# Minibinder recognition of a DUF6978 family protein

The target was a DUF6978 family protein from Pediococcus ethanolidurans.

Target sequence: MTQMKNTSIDRLAPKDVEKLIQEIKKFLNHSVFHVPNRGRFVKEKSIIGTRSQIYYKFGIYRGNLTIKYSLHIRFFRNNVHLIRLCVNGSRHHNEDGSVIGPNHVHIYSFHDKHIESKAFNFSNFPFNELDSLEEAIIKFEKLVQLK

Starting binder sequence: NEFDYDRFYYETADILDEYGDEYLEEIFAFFRSILDSAEDPEVRRQVILALYYAIDKYAGDYKEEFLEQ

Predicted structure:
């Protein structure tokens, strides 16, 4: 078990967050799934960072409203999110006072002794609010190096 | 088994997706009662965390106020 990493994932610096996002990750159970064109879709997959040996969950959620969905990578140990995509969700108030629209990416942001799920608009990300869930999954898997 | 984080998280997301536009205050009151009934500190922490992330995509402006309590 990678217990020596516990403190590390509780206080990740921005540089370390970026390294974990870019690290090649593999599914623990290699299975193919098909994304329906509409309606509720929920999928969770266990994954591992190939260099860090950190275990994660990859979570996919779309409710009955087809245009609203989210994707995330969270640490298995504590369920804290490393990165999360929200499409057509709600606006988000960051702790710095900025207000980000309903289409955003959250990134793990440790500061002041706690972890903020800080939101950023899509400017520096490949996502588009018009992407289908299937298109967004492909883009997200590429972004987080998930194989 | 113990607290099932995945099940709780996605059930919370379902409630928010279906009702969050119109019944937000009632939904927050419901989540508050769940939180108040969680006796095990680790379960309570996991409930708070699940609500923190699930509410973010559906609740907007008042998420932090809810979680402060």
């Amino acid at each position: 078990m990678t217990q020596m990493k516990n403190t590390s994932i509780d206080r990740l610096a921005p540089k370390d967050v970026e390294k974990l996002i870019q690290e090649i990750k593999k599914f623990l159970n290699h299975s193919v799934f098909h994304v329906p064109n509409r309606g509720r879709f929920v999928k969770e997959k266990s994954i591992i960072g190939t260099r860090s040996q950190i275990y994660y969950k990859f979570g996919i959620y779309r409710g009955n409203l087809t245009i609203k969905y989210s994707l995330h990578i969270r640490f298995f140990r504590n369920n804290v999110h490393l990165i999360r995509l929200c499409v057509n969700g709600s606006r988000h108030h960051n702790e710095d006072g900025s207000v980000i629209g309903p289409n955003h990416v959250h990134i793990y942001s440790f500061h002041d002794k706690h972890i903020e799920s800080k939101a950023f608009n899509f400017s520096n990300f490949p996502f588009n609010e018009l992407d289908s869930l299937e298109e967004a999954i492909i883009k997200f898997e590429k972004l987080v190096q998930l194989k | 088994n113990e607290f099932d984080y995945d099940r709780f998280y996605y059930e919370t997301a379902d409630i928010l997706d279906e009702y969050g536009d119109e019944y937000l205050e009632e939904i927050f009151a419901f989540f508050r009662s769940i939180l108040d009934s969680a006796e095990d500190p680790e379960v309570r922490r996991q409930v708070i965390l699940a609500l923190y992330y699930a509410i973010d995509k559906y609740a907007g402006d008042y998420k932090e106020e809810f979680l402060e309590q």

All structures and binding outcomes described here were predicted by computation, and none was measured.

## 1. D14E and L49V

The first variant combined D14E in binder helix 1 with L49V in helix 2. D14 had formed a salt bridge with target R40 and hydrogen-bonded to target Y61, while L49 had rested against target N79 and V80.

Compared with the starting design, the variant was predicted to bind more weakly, so the start remained the incumbent. E14 kept the salt bridge but lost target Y61, and the shorter V49 no longer reached target V80. Either loss could have contributed.

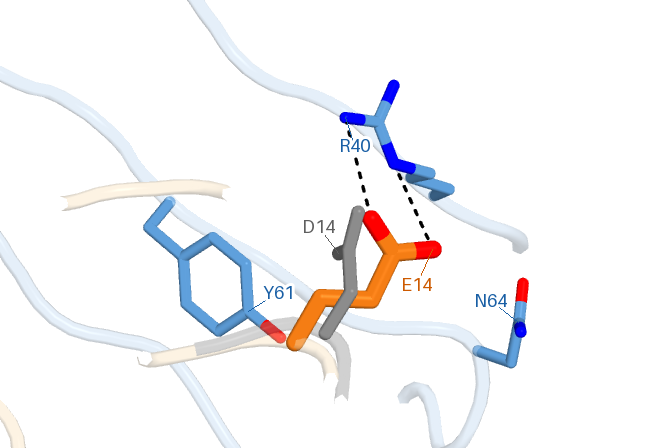
D14E beside target R40, Y61 and N64, with the old side chain in gray, the new one in orange and target residues in blue. The close-ups each come from a single predicted structure, whose polar contacts are dashed; a bond that most other predictions lack is treated as absent in the text.

## 2. A13L and A59M

A13L enlarged a helix 1 residue lying against target Y61, and A59M lengthened a loop residue that only grazed target S90.

The change helped predicted binding, and the variant became the incumbent. L13 still met target Y61, M59 remained peripheral, and binder Y58 gained contact with target K68. Leucine may have covered the target's aromatic ring better than alanine, but neither mutation was tested alone.

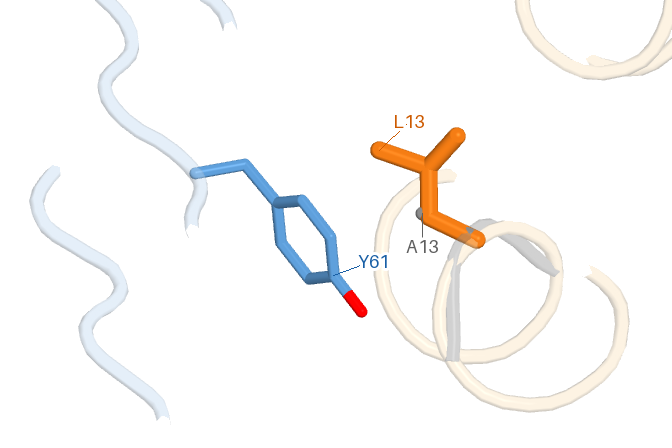
A13L beside target Y61.

## 3. L49H and K57A

L49H and K57A both altered helix 2. L49 had touched target N79 and V80, while binder K57 had leaned on target S70 and hydrogen-bonded through its backbone to target S90.

Grafting the pair onto the incumbent left its modelled grip essentially unchanged, and neither was kept. H49 retained target N79 and bonded to the backbone of target N78. A57 preserved the backbone bonding, suggesting that the lysine side chain had added little, although opposing effects could have cancelled.

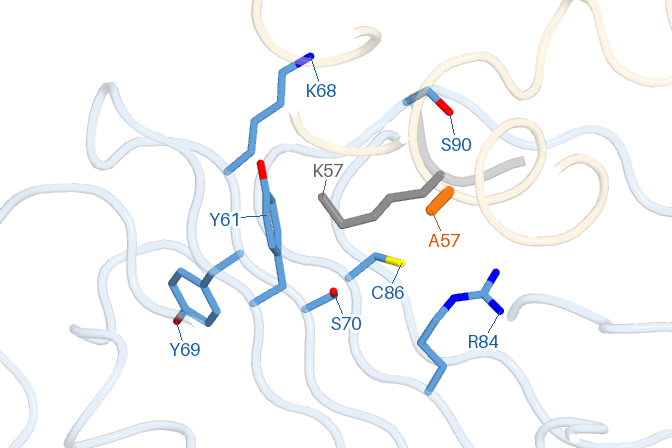
K57A among target residues including S70, R84 and S90.

## 4. D17E

D17E lengthened a helix 1 acid that had touched target G63 and T66.

With this mutation, predicted binding was about level with the incumbent, which stayed. E17 hydrogen-bonded to the backbone of target N64 and L65, but binder D6 lost its salt bridge to target K57, and binder Y52 left target S117. Gains and losses may have balanced.

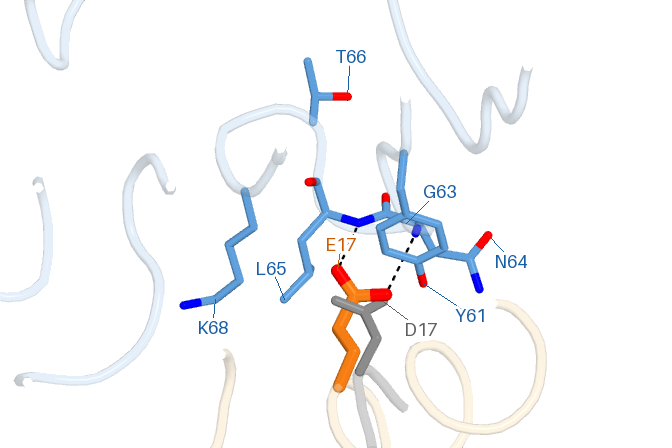
D17E beside target G63, N64, L65 and T66.

## 5. D14E and L49F

D14E was next paired with L49F. The aspartate had engaged target R40 and Y61, and the leucine target N79 and V80.

With both introduced, computed affinity fell sharply, and the variant was discarded. E14 again kept the salt bridge without bonding to target Y61, while F49 touched only target V80. Binder Q46 also lost its hydrogen bond to target N79. The larger side chains probably preserved the chemistry but spoiled the fit.

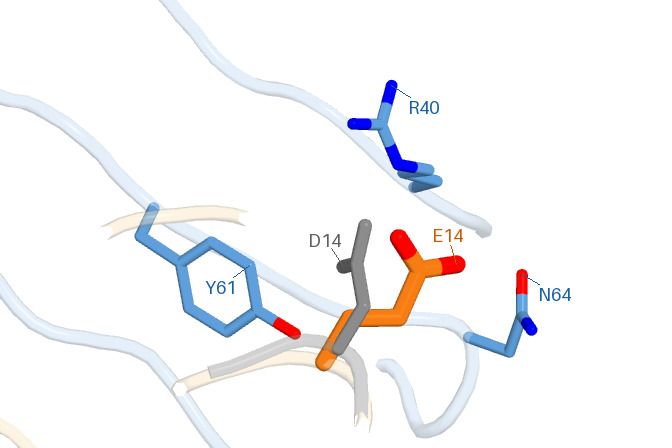
D14E with target R40, Y61 and N64.

## 6. K57E

K57E reversed the charge of the binder residue that lay against target S70 and bonded through its backbone to target S90.

Set against the incumbent, the variant was predicted to bind more tightly, and it took over. E57 hydrogen-bonded to target S70 and kept the backbone interactions. An acid probably also suited the nearby positive charges of target K68 and R84 better than lysine had.

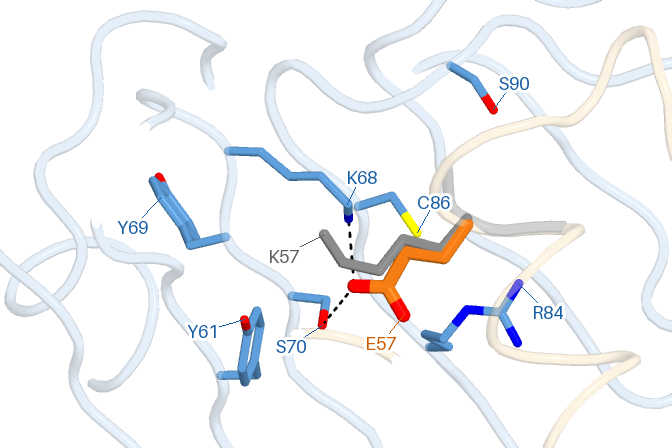
K57E among target K68, S70, R84 and S90.

## 7. D14W and Y53K

D14W replaced the acid that engaged target R40 and Y61. Y53K replaced a helix 2 tyrosine that lay against target V80 and H81 and hydrogen-bonded to the latter's backbone.

The change severely hurt predicted binding and was dropped. The binder could not be placed reliably, so no new contacts could be assigned. Removing a salt bridge and an aromatic contact together plausibly undermined the hold of both helices.

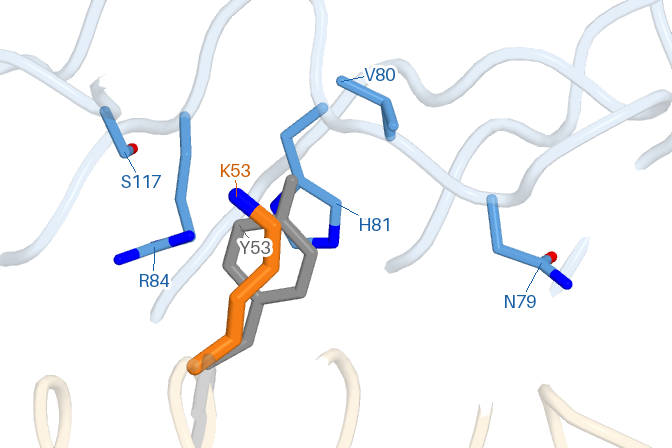
Y53K with target V80, H81 and R84.

## 8. L49F

L49F, now alone, replaced the leucine that touched target N79 and V80.

Grafting it onto the incumbent loosened the modelled grip, and leucine stayed. F49 kept target V80 but lost target N79, suggesting that the rigid ring could not lie against both. This mutation could therefore have accounted for part of the decline in variant 5.

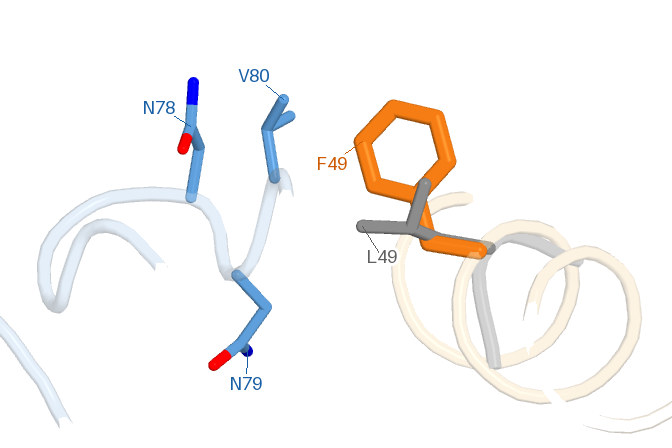
L49F beside target N78, N79 and V80.

## 9. L49Y and G60H

L49Y altered the same contact with target N79 and V80. G60H added a side chain in helix 3, where the glycine backbone had bonded to target S90.

With these on the binder, predicted binding was far below that of the incumbent, which remained. Y49 lost target N79, as phenylalanine had. H60 engaged target H92 and H93, but its backbone and that of binder D56 lost their bonds to target S90. The new contacts apparently did not repay those losses.

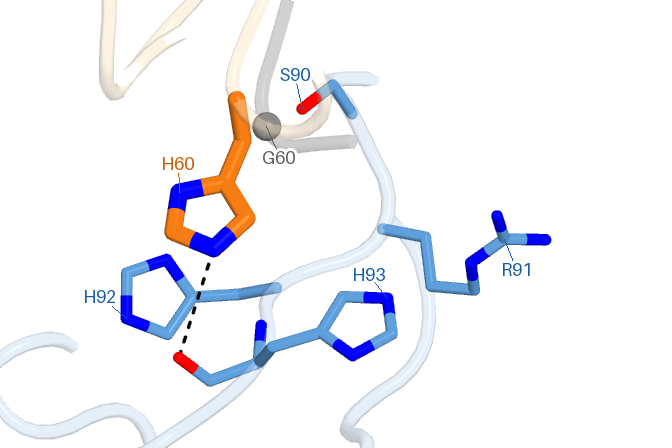
G60H beside target S90, R91, H92 and H93.

## 10. I48G

I48G removed a helix 2 side chain that had made no lasting contact with the target.

The change was neutral for predicted binding and was not retained. G48 likewise stayed out of the interface, which probably explained the tolerance.

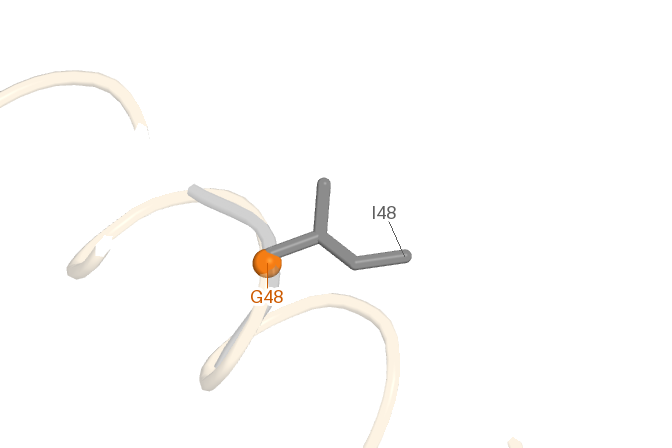
I48G, with no target residue close enough to draw.

## 11. Y53W

Y53W enlarged the ring that rested on target V80 and H81 and removed the hydroxyl group from a residue bonded to the H81 backbone.

Relative to the incumbent, the variant was predicted to bind far more weakly and was rejected. W53 still touched both residues but bonded to the backbone of target N79 instead. Binder L49 lost target V80, and binder Y5 lost target R74. The bulkier indole seemed to disturb its surroundings while failing to reproduce tyrosine's hydrogen bond.

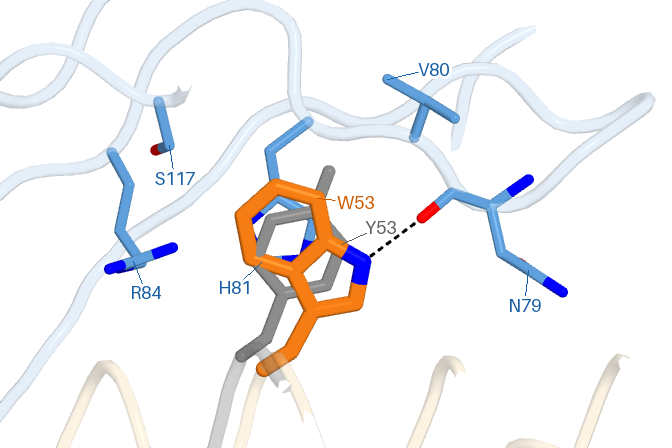
Y53W among target N79, V80, H81 and S117.

## 12. D6N

D6N neutralized a helix 1 acid that formed salt bridges with target K57 and R74 but sat near the like charge of target E44.

The mutation made little difference to predicted binding, and aspartate stayed. N6 hydrogen-bonded to target E44 and R74, so relief of repulsion may have offset the lost salt bridges.

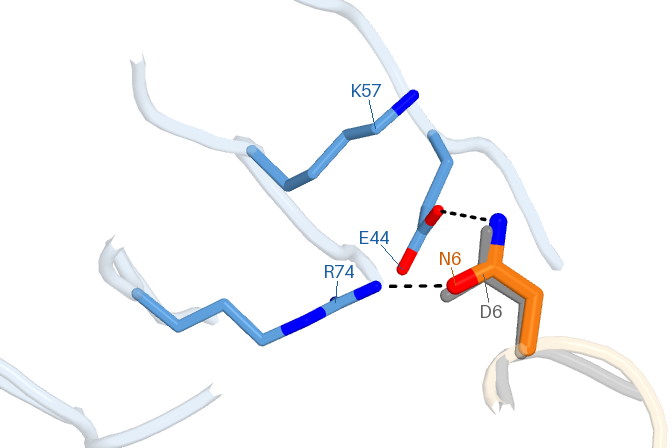
D6N beside target E44, K57 and R74.

## 13. D17F and E57D

D17F replaced an acid that now hydrogen-bonded to target N64, L65 and T66. E57D shortened the acid bonded to target S70.

Adding both to the incumbent loosened its predicted grip, and neither was kept. F17 touched target G63, L65 and K68 without hydrogen bonding. D57 abandoned target S70 for target R84, C86 and H106. Despite a new salt bridge to that arginine, the polar contacts lost at either position may have mattered more.

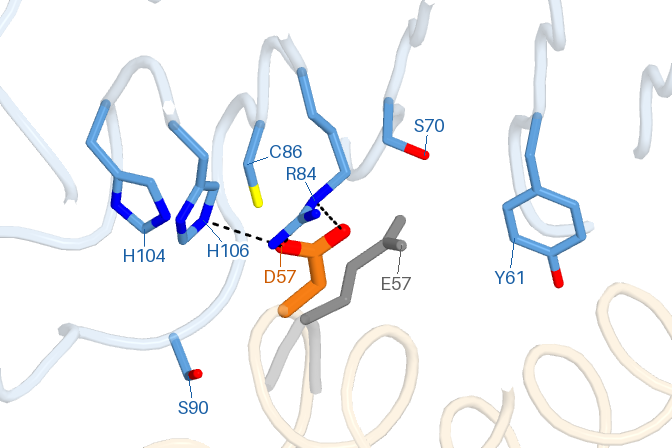
E57D among target S70, R84, C86 and H106.

## 14. T12S and Y58Q

T12S trimmed a helix 1 residue with no persistent target contact. Y58Q replaced a helix 2 ring that lay against target Y61 and K68.

With this pair, predicted binding rose far above the incumbent's, and the variant replaced it. Q58 hydrogen-bonded to target K68, which also gained a salt bridge from binder D17, and binder Y9 settled against target H72. The slimmer, polar glutamine may have let a network form around the lysine. S12 remained outside the interface, although an indirect contribution could not be excluded.

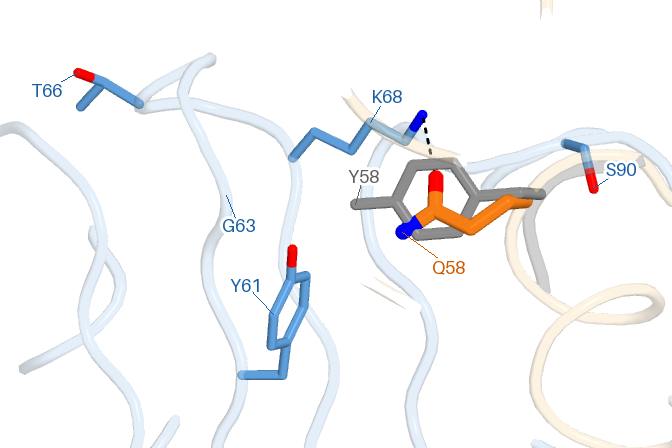
Y58Q beside target Y61, T66 and K68.

## 15. I48G

I48G was repeated on the new incumbent, where the isoleucine again had no stable target partner.

With it introduced, computed affinity held steady, and the incumbent stayed. G48 made no lasting contact, and an added bond from binder Q46 to the backbone of target N78 brought no evident benefit.

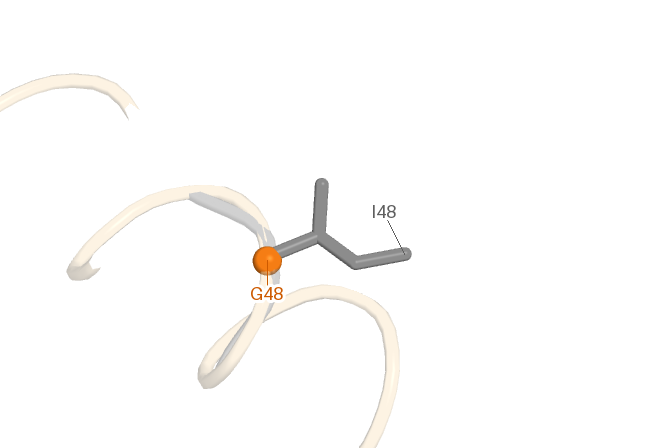
I48G, with no target residue near enough to show.

## 16. I48G and L49I

I48G, away from the interface, was combined with L49I, which shifted the branch point of the side chain touching target N79 and V80.

Variant and incumbent were predicted to bind about equally, so the mutations were not adopted. I49 kept target N79 but lost target V80. Together with the histidine and phenylalanine variants, this suggested that the asparagine was the more important partner.

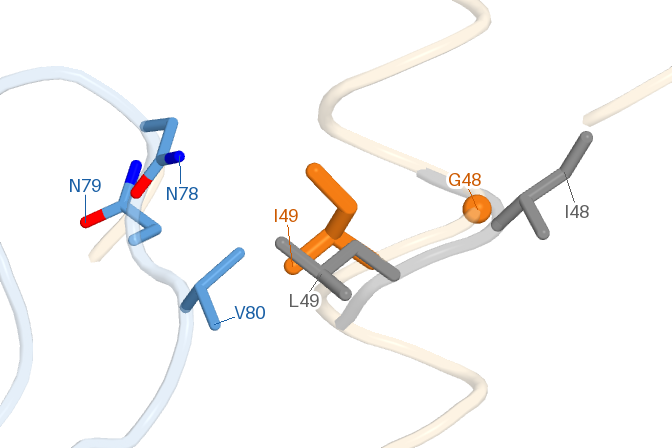
L49I and I48G with target N78, N79 and V80.

## 17. L13Y and Q46L

L13Y enlarged the residue lying on target Y61, while Q46L removed a helix 2 amide that hydrogen-bonded to target N79.

The change greatly hurt predicted binding and was discarded. Y13 still met target Y61, but L46 scarcely reached target N79. New contacts from binder Y9 to target H81 and from binder E57 to target R84 did not compensate. The missing hydrogen bond, crowding by tyrosine, or both could have been responsible.

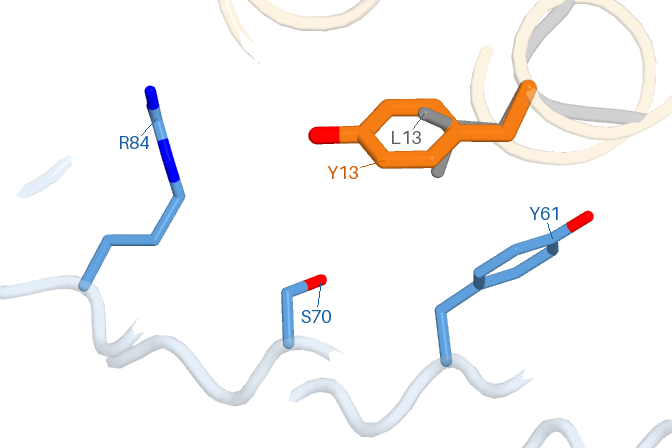
L13Y with target Y61, S70 and R84.

## 18. D17L and D56R

D17L removed an acid bonded to target N64 and paired with target K68. D56R reversed a helix 2 charge paired with target R84, at a residue that also bonded to target S90 and H92.

Grafting these onto the incumbent weakened its modelled grip, and both aspartates stayed. L17 merely touched target G63 and T66. R56 kept target H92 but placed a positive charge near target R84. Lost salt bridges and added repulsion were likely causes, though their shares were unresolved.

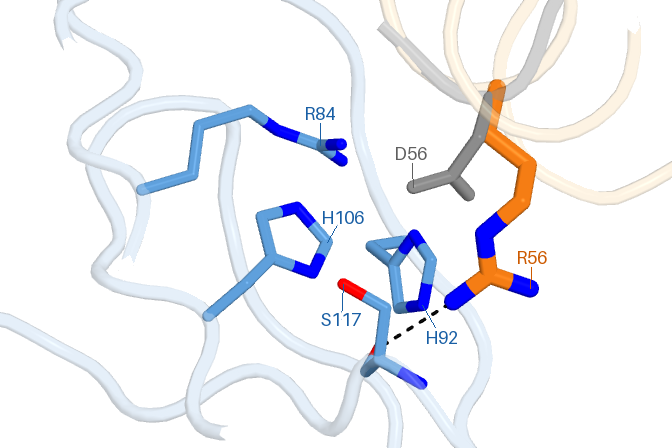
D56R among target R84, H92, H106 and S117.

## 19. I15L

I15L altered a helix 1 residue that had no sustained contact with the target.

Predicted binding was flat against the incumbent, which was retained. L15 also stayed clear of the target, consistent with a conservative exchange outside the interface.

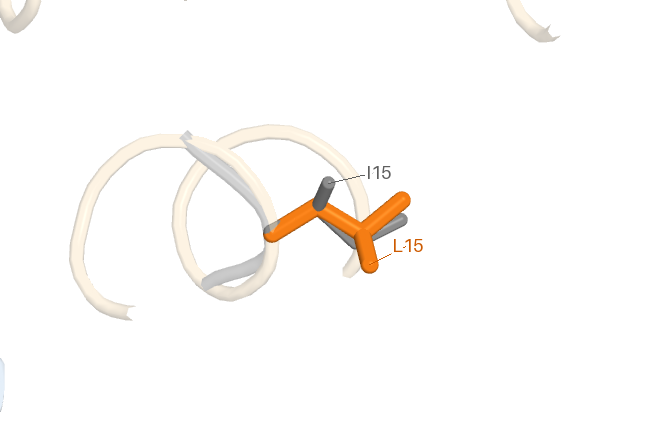
I15L, with no target residue within drawing range.

## The best design and what the target favored

The best design was variant 14, carrying T12S, A13L, K57E, Y58Q and A59M. It was predicted to bind far better than the start, with a confidently modelled interface.

Final binder sequence: NEFDYDRFYYESLDILDEYGDEYLEEIFAFFRSILDSAEDPEVRRQVILALYYAIDEQMGDYKEEFLEQ

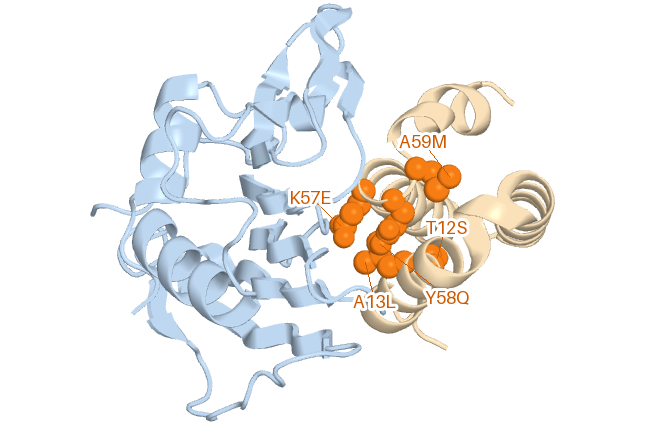
The final complex, with the target in pale blue, the binder in pale orange and side chains that differ from the start as orange spheres.

The predictions favored acids facing the target's basic residues: binder D14, D17, D56 and D61 paired with target R40, K68, R84 and R91, respectively. Glutamate at binder position 57, bonded to target S70, was the only gain isolated to a single mutation. Glutamine at 58, facing target K68, and leucine at 13, against target Y61, each arrived in a favorable pair. Charge was dispensable at binder position 6, where the target offered both signs.

Around target N79, V80 and H81, the predictions favored tyrosine at binder position 53 and a medium-sized side chain such as leucine or isoleucine at 49, with binder Q46 supplying a hydrogen bond. Binder Y5, Y9, Y10 and Y52 added aromatic contacts but, like D61, were never varied.

The clearest things to avoid were larger rings, namely phenylalanine at binder position 49 and tryptophan at 53. Paired mutations also argued, less directly, against replacing binder D14 or G60, making 17 or 46 hydrophobic, and placing a positive charge at 56. New contacts often failed to improve predicted binding when established hydrogen bonds were lost in exchange.